# Fitting an antibody to a NAC domain, substitution by substitution

The surface this antibody covers is a patchwork of loops and short helices, with aromatic and acidic side chains on one side and threonines, a leucine and arginines on the other. It belongs to a NAC domain-containing protein from a flowering plant, and the sequence may be just one domain of it.

Target: MEGLPPGFRFFPTEEELVSFYLRNKLEATREALLGQIQRVISVLDIYEFDPWDLPQFAADLCHADPEQWFFFIPMQDSEYHGGRPRRLTTTGYWKATGSPGFVYSSNRIIGLKRTMVFYTGRTPNGMKTEWKMNEYKAIEGAASSPQEIPVAPRHEFSVCRVYKKTKTLRSFDRRPM

Starting antibody Fv: VH: EVKLHQSGAELVNPGASVKISCKAPGYDLTVSKVEWVKQRPGHGLEWIGEILIFANLINYNEKFKDKATFTADTSSNTAYMQLSSLTSDDSAVYYCAKAKVFYWGQGTTVTVSS VL: DIELTQSPSSMYASLGERVTITCKASQDIRGALNWFQQKPGKSPKTLIYHADYLDDGVPSRFSGSGSGQDYSLIISSLEFEDMGIYYCLQFYKKPFTFGGGTKLELK

Co-folded model of the target and the binder:
Amino acid sequence: MEGLPPGFRFFPTEEELVSFYLRNKLEATREALLGQIQRVISVLDIYEFDPWDLPQFAADLCHADPEQWFFFIPMQDSEYHGGRPRRLTTTGYWKATGSPGFVYSSNRIIGLKRTMVFYTGRTPNGMKTEWKMNEYKAIEGAASSPQEIPVAPRHEFSVCRVYKKTKTLRSFDRRPM
Amino acid sequence: EVKLHQSGAELVNPGASVKISCKAPGYDLTVSKVEWVKQRPGHGLEWIGEILIFANLINYNEKFKDKATFTADTSSNTAYMQLSSLTSDDSAVYYCAKAKVFYWGQGTTVTVSS
Amino acid sequence: DIELTQSPSSMYASLGERVTITCKASQDIRGALNWFQQKPGKSPKTLIYHADYLDDGVPSRFSGSGSGQDYSLIISSLEFEDMGIYYCLQFYKKPFTFGGGTKLELK
């Protein structure tokens, strides 16, 4: 029965996700503030689960959201030594689509974004599902251009939005066709 | 590298209980599953069950549901397995593991005296 | 419960020999299988995860293959340090289950 009041939804912008939520998580800010943040974004090693199991682990204030779920993802051990994240679950894998995007604040780059699609089965021959994720990493400071971005972003945590793309129109935030 | 540290060996009487601890310095055990495994000579390896600490979500192997109890202390980042009503069949090495039984603890030997 | 049948239960092999250990599941486990090596008195060590991904720091002579119900661990050229017991584990469905093990000894 716990959740946001009717008519309210945790729906941050990408800038807010990186500049406030992720930044405060990375800086290990005041315990009370972190407690409030983790009521809308839970901490979870999401790769231990298939995506359809993730909604049950969403944070208290967002548990009932039918469309999107937010997590802080701790760095995988493979990433600690500069390796690639493996992003494997029990039945499938997350695959990045396209080039990394950027997250901006006041025309400065503050973070990196990757969009992932979940496939069941084994790479490279898995079957594409409707499950998607945007993963965000913060850079140290901010950059005026892509060439100024530090070699490595902050890896201690990333933040993600997991969602399911449907073939039907979603709520009023989608165009009717 | 994730390193799992378990409590030391136990020598116990039949009918007693024992509580085994599992820690992962530098990693938050509460946000991933902790698995427990039994190894007895001649019986191979058996998965006892798992706990996702922050959600208090516990799955026991049916064989062990009346033998093992999983608990945790989030303030000390420690997972526990208690074994009750010990018999000679419970003499074994017990492991904690993480990430779908990928990272292993060093093991805790439990010896139930005859 | 999903049963894993490992073969052989034990074997002798010579240095430099190609060694193959198999693990057959009682049903499709969709590649959710790990391989471990255990030395006497030590805890198991992960070699292969998700059927064919080599763990960091494991020598490249180790490899995994398979799908569905049939999986293999391959050592392309046996080294002295490869002696021990090898286990498979499925994590597709609970309870997670292990194979019976394969003891690998030097000829």
């Amino acid at each position: 029965m716990e959740g946001l009041p009717p008519g309210f939804r945790f729906f941050p912008t990408e800038e807010e996700l990186v500049s406030f939520y992720l930044r405060n998580k990375l800086e290990a800010t005041r315990e009370a503030l972190l407690g409030q943040i983790q009521r809308v974004i839970s901490v979870l090693d999401i790769y231990e689960f298939d995506p359809w199991d993730l909604p049950q682990f969403a944070a208290d204030l967002c548990h009932a959201d039918p469309e999107q779920w937010f997590f802080f993802i701790p760095m995988q051990d493979s990433e600690y030594h500069g390796g690639r994240p493996r992003r494997l679950t029990t039945t499938g894998y997350w695959k990045a689509t396209g080039s990394p995007g950027f997250v901006y604040s006041s025309n400065r780059i503050i973070g990196l974004k990757r969009t992932m699609v979940f496939y069941t089965g084994r790479t490279p021959n898995g079957m594409k599902t409707e499950w998607k994720m945007n993963e965000y990493k913060a850079i140290e400071g901010a950059a005026s251009s892509p060439q100024e971005i530090p070699v490595a972003p902050r890896h201690e945590f990333s933040v993600c939005r997991v969602y399911k793309k449907t073939k039907t129109l979603r709520s009023f935030d989608r165009r009717p066709m | 590298e994730v390193k799992l540290h378990q409590s030391g060996a136990e020598l116990v009487n039949p009918g007693a209980s024992v509580k085994i601890s599992c820690k992962a310095p530098g990693y938050d055990l509460t946000v991933s599953k902790v698995e427990w495994v039994k190894q007895r000579p001649g019986h191979g390896l058996e998965w006892i069950g798992e706990i996702l600490i922050f959600a208090n979500l516990i799955n026991y192997n049916e064989k062990f549901k009346d033998k093992a109890t999983f608990t945790a202390d989030t303030s000390s980042n420690t997972a526990y397995m208690q074994l009750s009503s010990l018999t000679s069949d419970d003499s074994a090495v017990y492991y904690c593991a993480k990430a779908k039984v990928f990272y292993w603890g060093q093991g805790t030997t439990v010896t139930v005296s005859s | 419960d999903i049963e894993l049948t490992q073969s052989p239960s034990s074997m002798y092999a010579s240095l430099g020999e190609r060694v193959t250990i198999t693990c057959k599941a009682s049903q499709d486990i969709r590649g959710a299988l790990n391989w471990f090596q255990q030395k006497p008195g030590k805890s198991p060590k992960t070699l292969i995860y998700h059927a064919d991904y080599l763990d960091d720091g494991v020598p490249s002579r180790f490899s995994g293959s398979g799908s569905g119900q049939d999986y293999s661990l391959i050592i392309s050229s046996l080294e002295f340090e490869d002696m021990g017991i090898y286990y498979c584990l499925q994590f597709y469905k609970k309870p997670f289950t292990f194979g019976g093990g394969t003891k690998l000894e030097l000829k």

None of these binders has been made or tested, so all structures and outcomes are predictions. Numbering runs sequentially along each chain, without an antibody scheme. Each mutant is built from and compared with the working design, the best so far.

## 1. Heavy-chain A99S

Q: Heavy-chain A99 grazes target E48. What happens to binding when the antibody carries A99S?

A: Predicted binding stays level, and alanine remains. Serine also just brushes E48, so its hydroxyl apparently finds nothing useful to do.

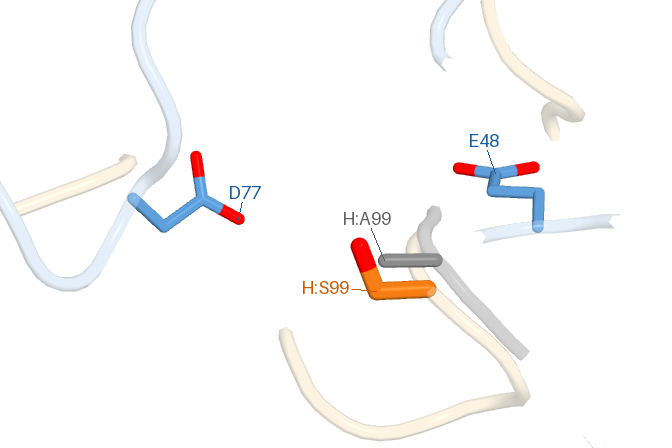
Heavy-chain A99S near target E48 and D77, with the old side chain gray, the new one orange and target residues blue. In every panel, a dashed line is a polar contact in that particular model; the text counts only contacts that most of the models share.

## 2. Heavy-chain L57Q and light-chain Y92W

Q: Heavy-chain L57 rests on target F57, and light-chain Y92 on target T91. Do L57Q and Y92W together push affinity up or down?

A: Up, by prediction, and this mutant becomes the working design. Glutamine keeps the F57 contact and hydrogen-bonds to target Q56, while the broader tryptophan covers target T90 and T91. Elsewhere, heavy-chain Y27 gains a hydrogen bond to target D45, and heavy-chain K98 a salt bridge to target E48. Either substitution, or both, could be responsible.

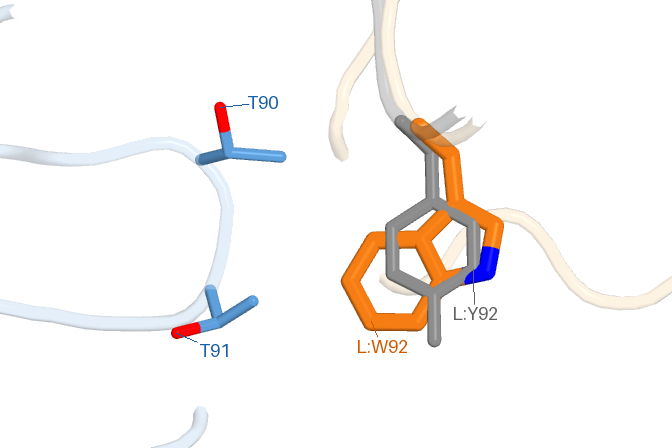
Light-chain Y92W beside target T90 and T91.

## 3. Heavy-chain Y103W and light-chain H50E

Q: Heavy-chain Y103 touches target D77 and hydrogen-bonds to target R86. Light-chain H50 lies against target L88 and has a backbone hydrogen bond with target R122. How do Y103W and H50E affect recognition?

A: Predicted recognition suffers badly, and both are dropped. No reliable binding arrangement emerges. Losing the tyrosine hydroxyl or putting a charge beside L88 might hurt, but the pair cannot tell us which.

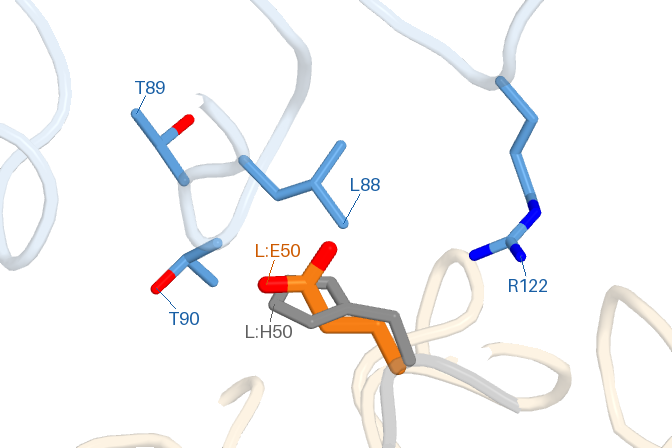
Light-chain H50E, overlaid on the working design's pose, with target L88, T89, T90 and R122.

## 4. Heavy-chain K100R

Q: Heavy-chain K100 hydrogen-bonds to the backbone of target E48. Good or bad for binding: K100R?

A: Neither, as modelled, so lysine stays. Arginine bonds instead to the backbones of target Y47 and L88 and touches target T89, apparently an even trade.

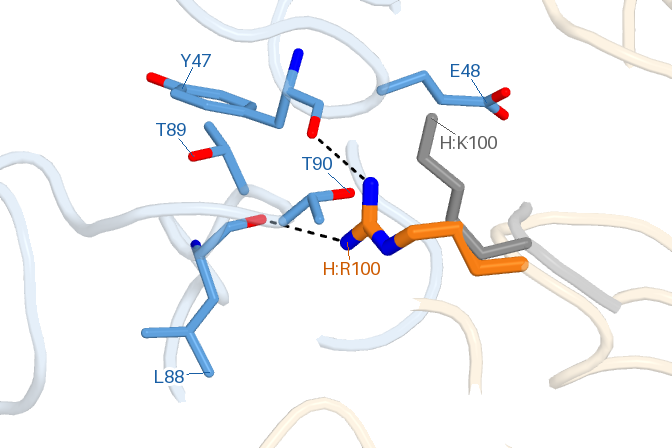
Heavy-chain K100R among target Y47, E48, L88, T89 and T90.

## 5. Heavy-chain V31S

Q: Heavy-chain V31 sits against target V43 and makes a backbone-to-backbone hydrogen bond with target D45. Does V31S raise binding?

A: It doesn't; predicted binding is flat, and valine stays. Serine keeps both contacts and adds target L44, while heavy-chain K100 meets target T90. The heavy-chain Y27 and K98 links gained in mutant 2 disappear, perhaps cancelling any benefit.

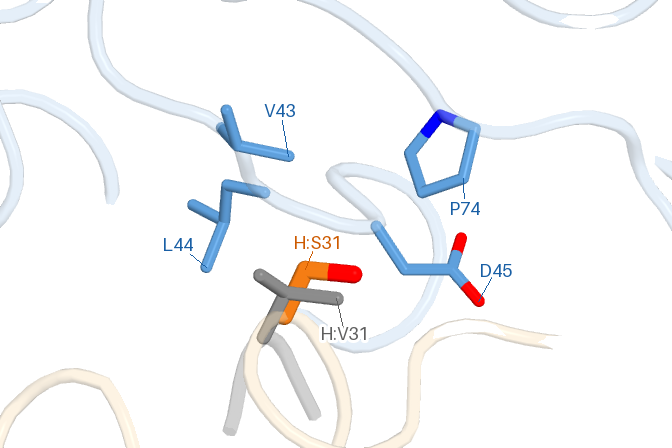
Heavy-chain V31S with target V43, L44, D45 and P74.

## 6. Light-chain Y53F and F91W

Q: Light-chain Y53 leans on target L88, and light-chain F91 on target T90. Would Y53F with F91W make the binder better?

A: Probably not; it looks far worse and is set aside. The complex cannot be modelled with confidence. Tryptophan may crowd T90, or position 53 may need a polar group, but the two effects are not separated here.

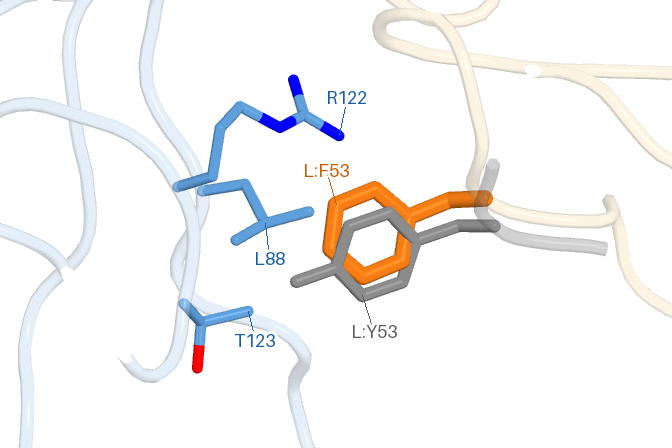
Light-chain Y53F near target L88, R122 and T123.

## 7. Light-chain G31Q

Q: Light-chain G31 scarcely reaches target R122. What happens to binding with G31Q?

A: Binding is expected to hold steady, so glycine remains. Glutamine lies along R122 and hydrogen-bonds to it, and light-chain Y53 now touches that arginine too. The cost of immobilising flexible side chains may offset these contacts.

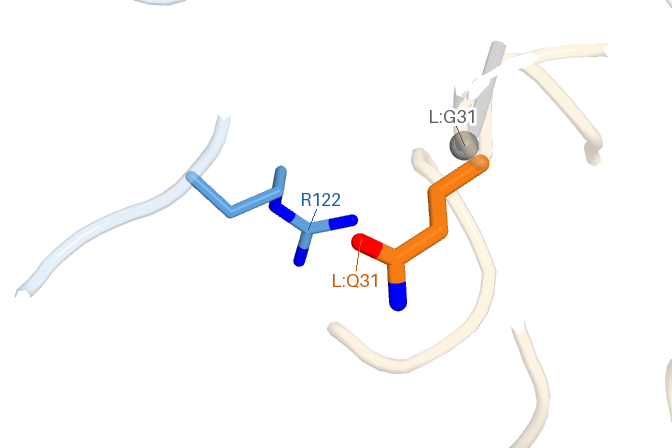
Light-chain G31Q beside target R122.

## 8. Light-chain H50V

Q: Light-chain H50 contacts target L88 and, through a backbone hydrogen bond, target R122. Does H50V push affinity up or down?

A: Sharply down, in the prediction, so histidine stays. There is no trustworthy bound structure to inspect, but short, branched valine plausibly cannot replace a flat, polar ring.

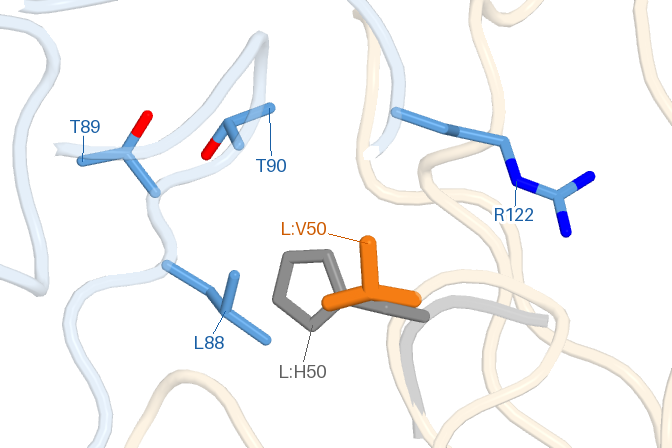
Light-chain H50V with target L88, T89, T90 and R122.

## 9. Heavy-chain L52Y and light-chain G31K

Q: Heavy-chain L52 nestles against target F49 and F57, while light-chain G31 skims target R122. What do L52Y and G31K do to recognition?

A: Computed recognition suffers greatly, and neither is kept. The antibody's placement becomes uncertain. Tyrosine may push a hydroxyl into a greasy patch, or lysine may repel R122; neither can be singled out.

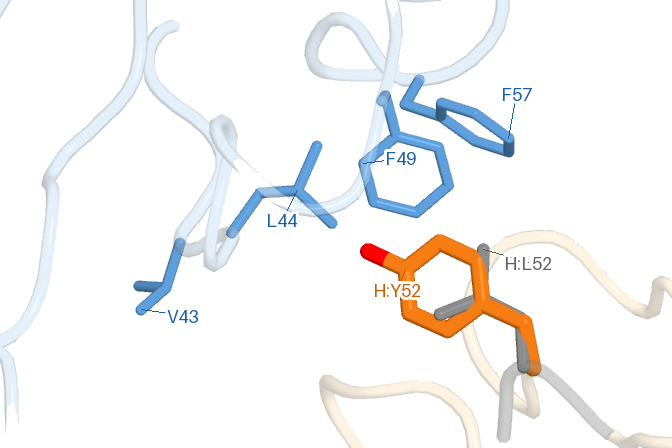
Heavy-chain L52Y, overlaid on the working design's pose, with target V43, L44, F49 and F57.

## 10. Heavy-chain V31F

Q: Heavy-chain V31 touches target V43 and pairs backbones with target D45. Good or bad for binding: V31F?

A: Very bad, by prediction, and valine stays. Phenylalanine retains both contacts, though heavy-chain Y27 loses its bond to D45. The serine mutant loses that bond harmlessly, so the contacts don't explain the drop. The ring may simply be too bulky.

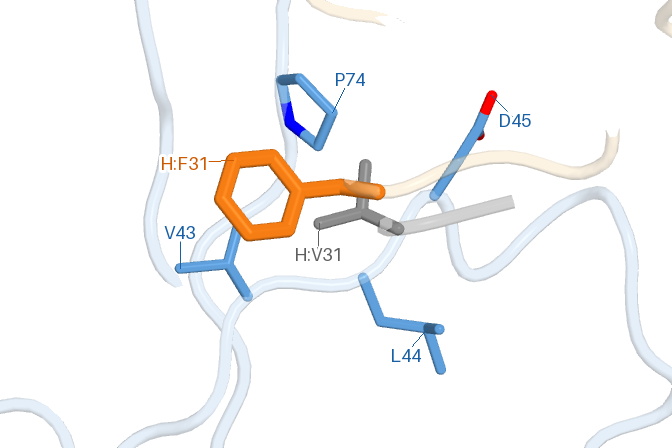
Heavy-chain V31F with target V43, L44, D45 and P74.

## 11. Heavy-chain L52F and Q57E

Q: Heavy-chain L52 meets target F49 and F57; heavy-chain Q57 touches that same F57 and hydrogen-bonds to target Q56. Would L52F with Q57E make the binder better?

A: Probably not; it looks unchanged, and neither carries forward. Phenylalanine additionally reaches target L44, which heavy-chain F54 lets go, and heavy-chain S32 meets target E48. Glutamate only grazes Q56 and F57. Gains and losses may balance.

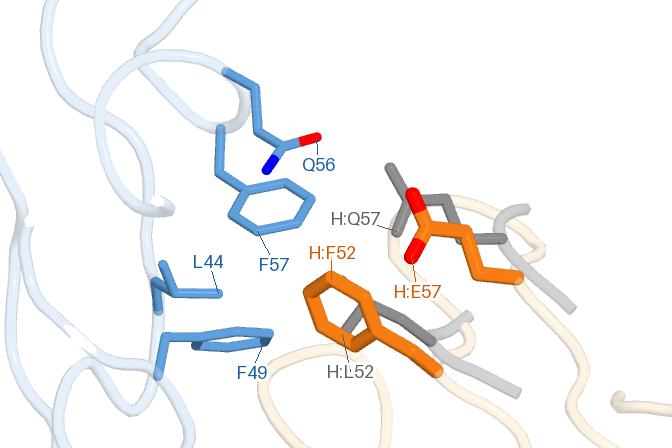
Heavy-chain L52F and Q57E with target L44, F49, Q56 and F57.

## 12. Light-chain H50F

Q: Light-chain H50 rests on target L88, with its backbone hydrogen bond to target R122. Does H50F raise binding?

A: It doesn't; it lowers predicted binding and is discarded. Phenylalanine keeps those contacts and adds target T89 and T90. Heavy-chain K100 also reaches T90, but heavy-chain V2 loses a backbone hydrogen bond with target D77. A ring seems to do less harm than valine, yet histidine's size or polarity may suit this threonine-rich loop better.

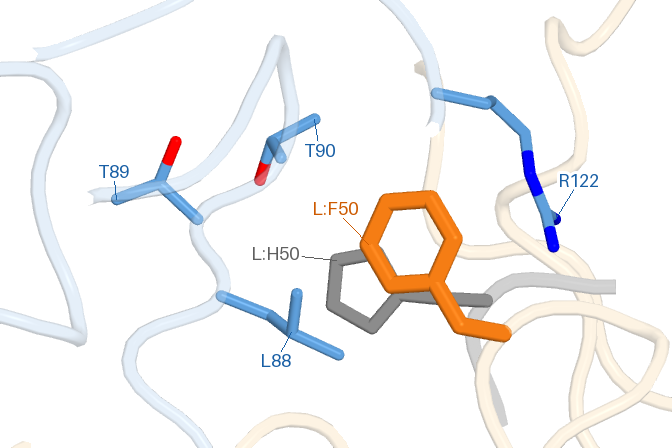
Light-chain H50F with target L88, T89, T90 and R122.

## 13. Light-chain Y53H

Q: Light-chain Y53 lies against target L88. What happens to binding with Y53H?

A: Predicted binding improves, and Y53H joins the working design. Histidine still touches L88, while the backbone hydrogen bond with target R122 passes from light-chain H50 to light-chain G66 in the framework. The smaller polar ring may let this region settle more comfortably.

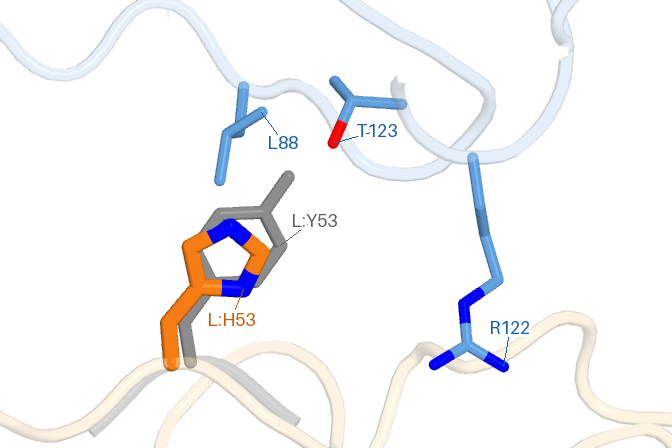
Light-chain Y53H near target L88, R122 and T123.

## 14. Light-chain F91D

Q: Light-chain F91 presses on target T90. Does F91D push affinity up or down?

A: Far down, as computed, so phenylalanine stays. No dependable complex emerges. Aspartate probably leaves a gap and puts a charge where water cannot easily reach it.

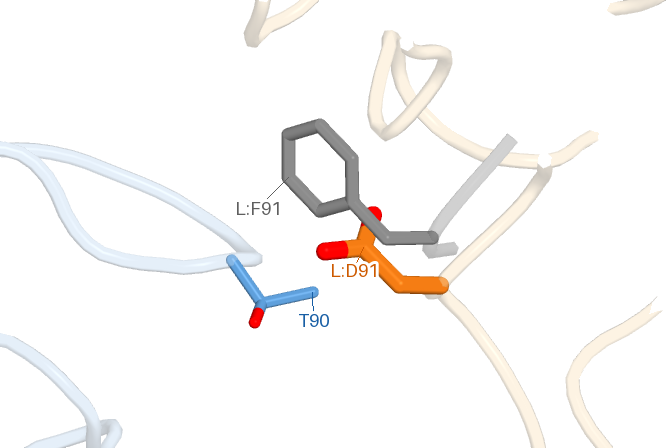
Light-chain F91D beside target T90.

## 15. Heavy-chain F54K

Q: Heavy-chain F54 makes hydrophobic contact with target L44 and F57. How does F54K affect recognition?

A: Predicted recognition improves, and F54K is kept. Lysine trades that packing for hydrogen bonds to target S42 and the backbone of target V43. Its long, amine-tipped side chain seems well suited to the polar rim of this hydrophobic patch.

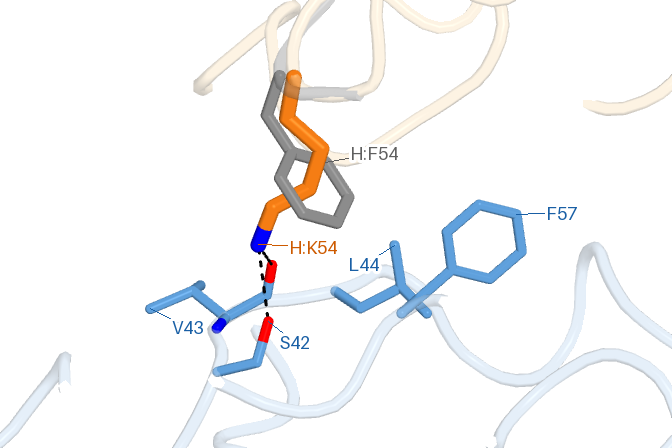
Heavy-chain F54K with target S42, V43, L44 and F57.

## What this target wants

The best design carries heavy-chain F54K and L57Q with light-chain Y53H and Y92W. It is predicted to bind far better than the start, with a confidently modelled interface.

Final design: VH: EVKLHQSGAELVNPGASVKISCKAPGYDLTVSKVEWVKQRPGHGLEWIGEILIKANQINYNEKFKDKATFTADTSSNTAYMQLSSLTSDDSAVYYCAKAKVFYWGQGTTVTVSS VL: DIELTQSPSSMYASLGERVTITCKASQDIRGALNWFQQKPGKSPKTLIYHADHLDDGVPSRFSGSGSGQDYSLIISSLEFEDMGIYYCLQFWKKPFTFGGGTKLELK

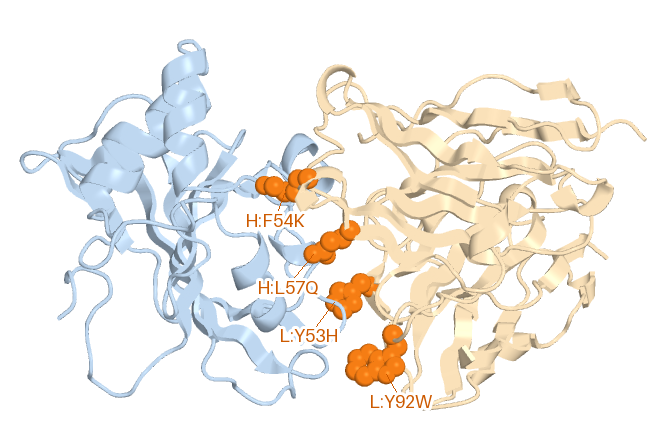
The final complex, with the target pale blue, the binder pale orange and side chains that differ from the start as orange spheres.

On the heavy chain, the predictions favor a hydrophobic residue at 52 against target F49 and F57, with hydrogen-bonding neighbours: lysine at 54 and perhaps glutamine at 57, whose gain comes paired with light-chain Y92W. A small residue suits heavy-chain 31, where the backbone meets target D45. Salt bridges join heavy-chain K98 to target D45, and light-chain D52 and D55 to target R122 and R86 respectively, though these binder positions are never varied.

On the light chain, the predictions favor rings along the target loop from L88 to T91: compact, polar histidines at 50 and 53, phenylalanine at 91 and perhaps tryptophan at 92. They argue against bulk at heavy-chain 31, valine or phenylalanine at light-chain 50, and aspartate at light-chain 91. They also warn against choosing a side chain just because it touches more of the target.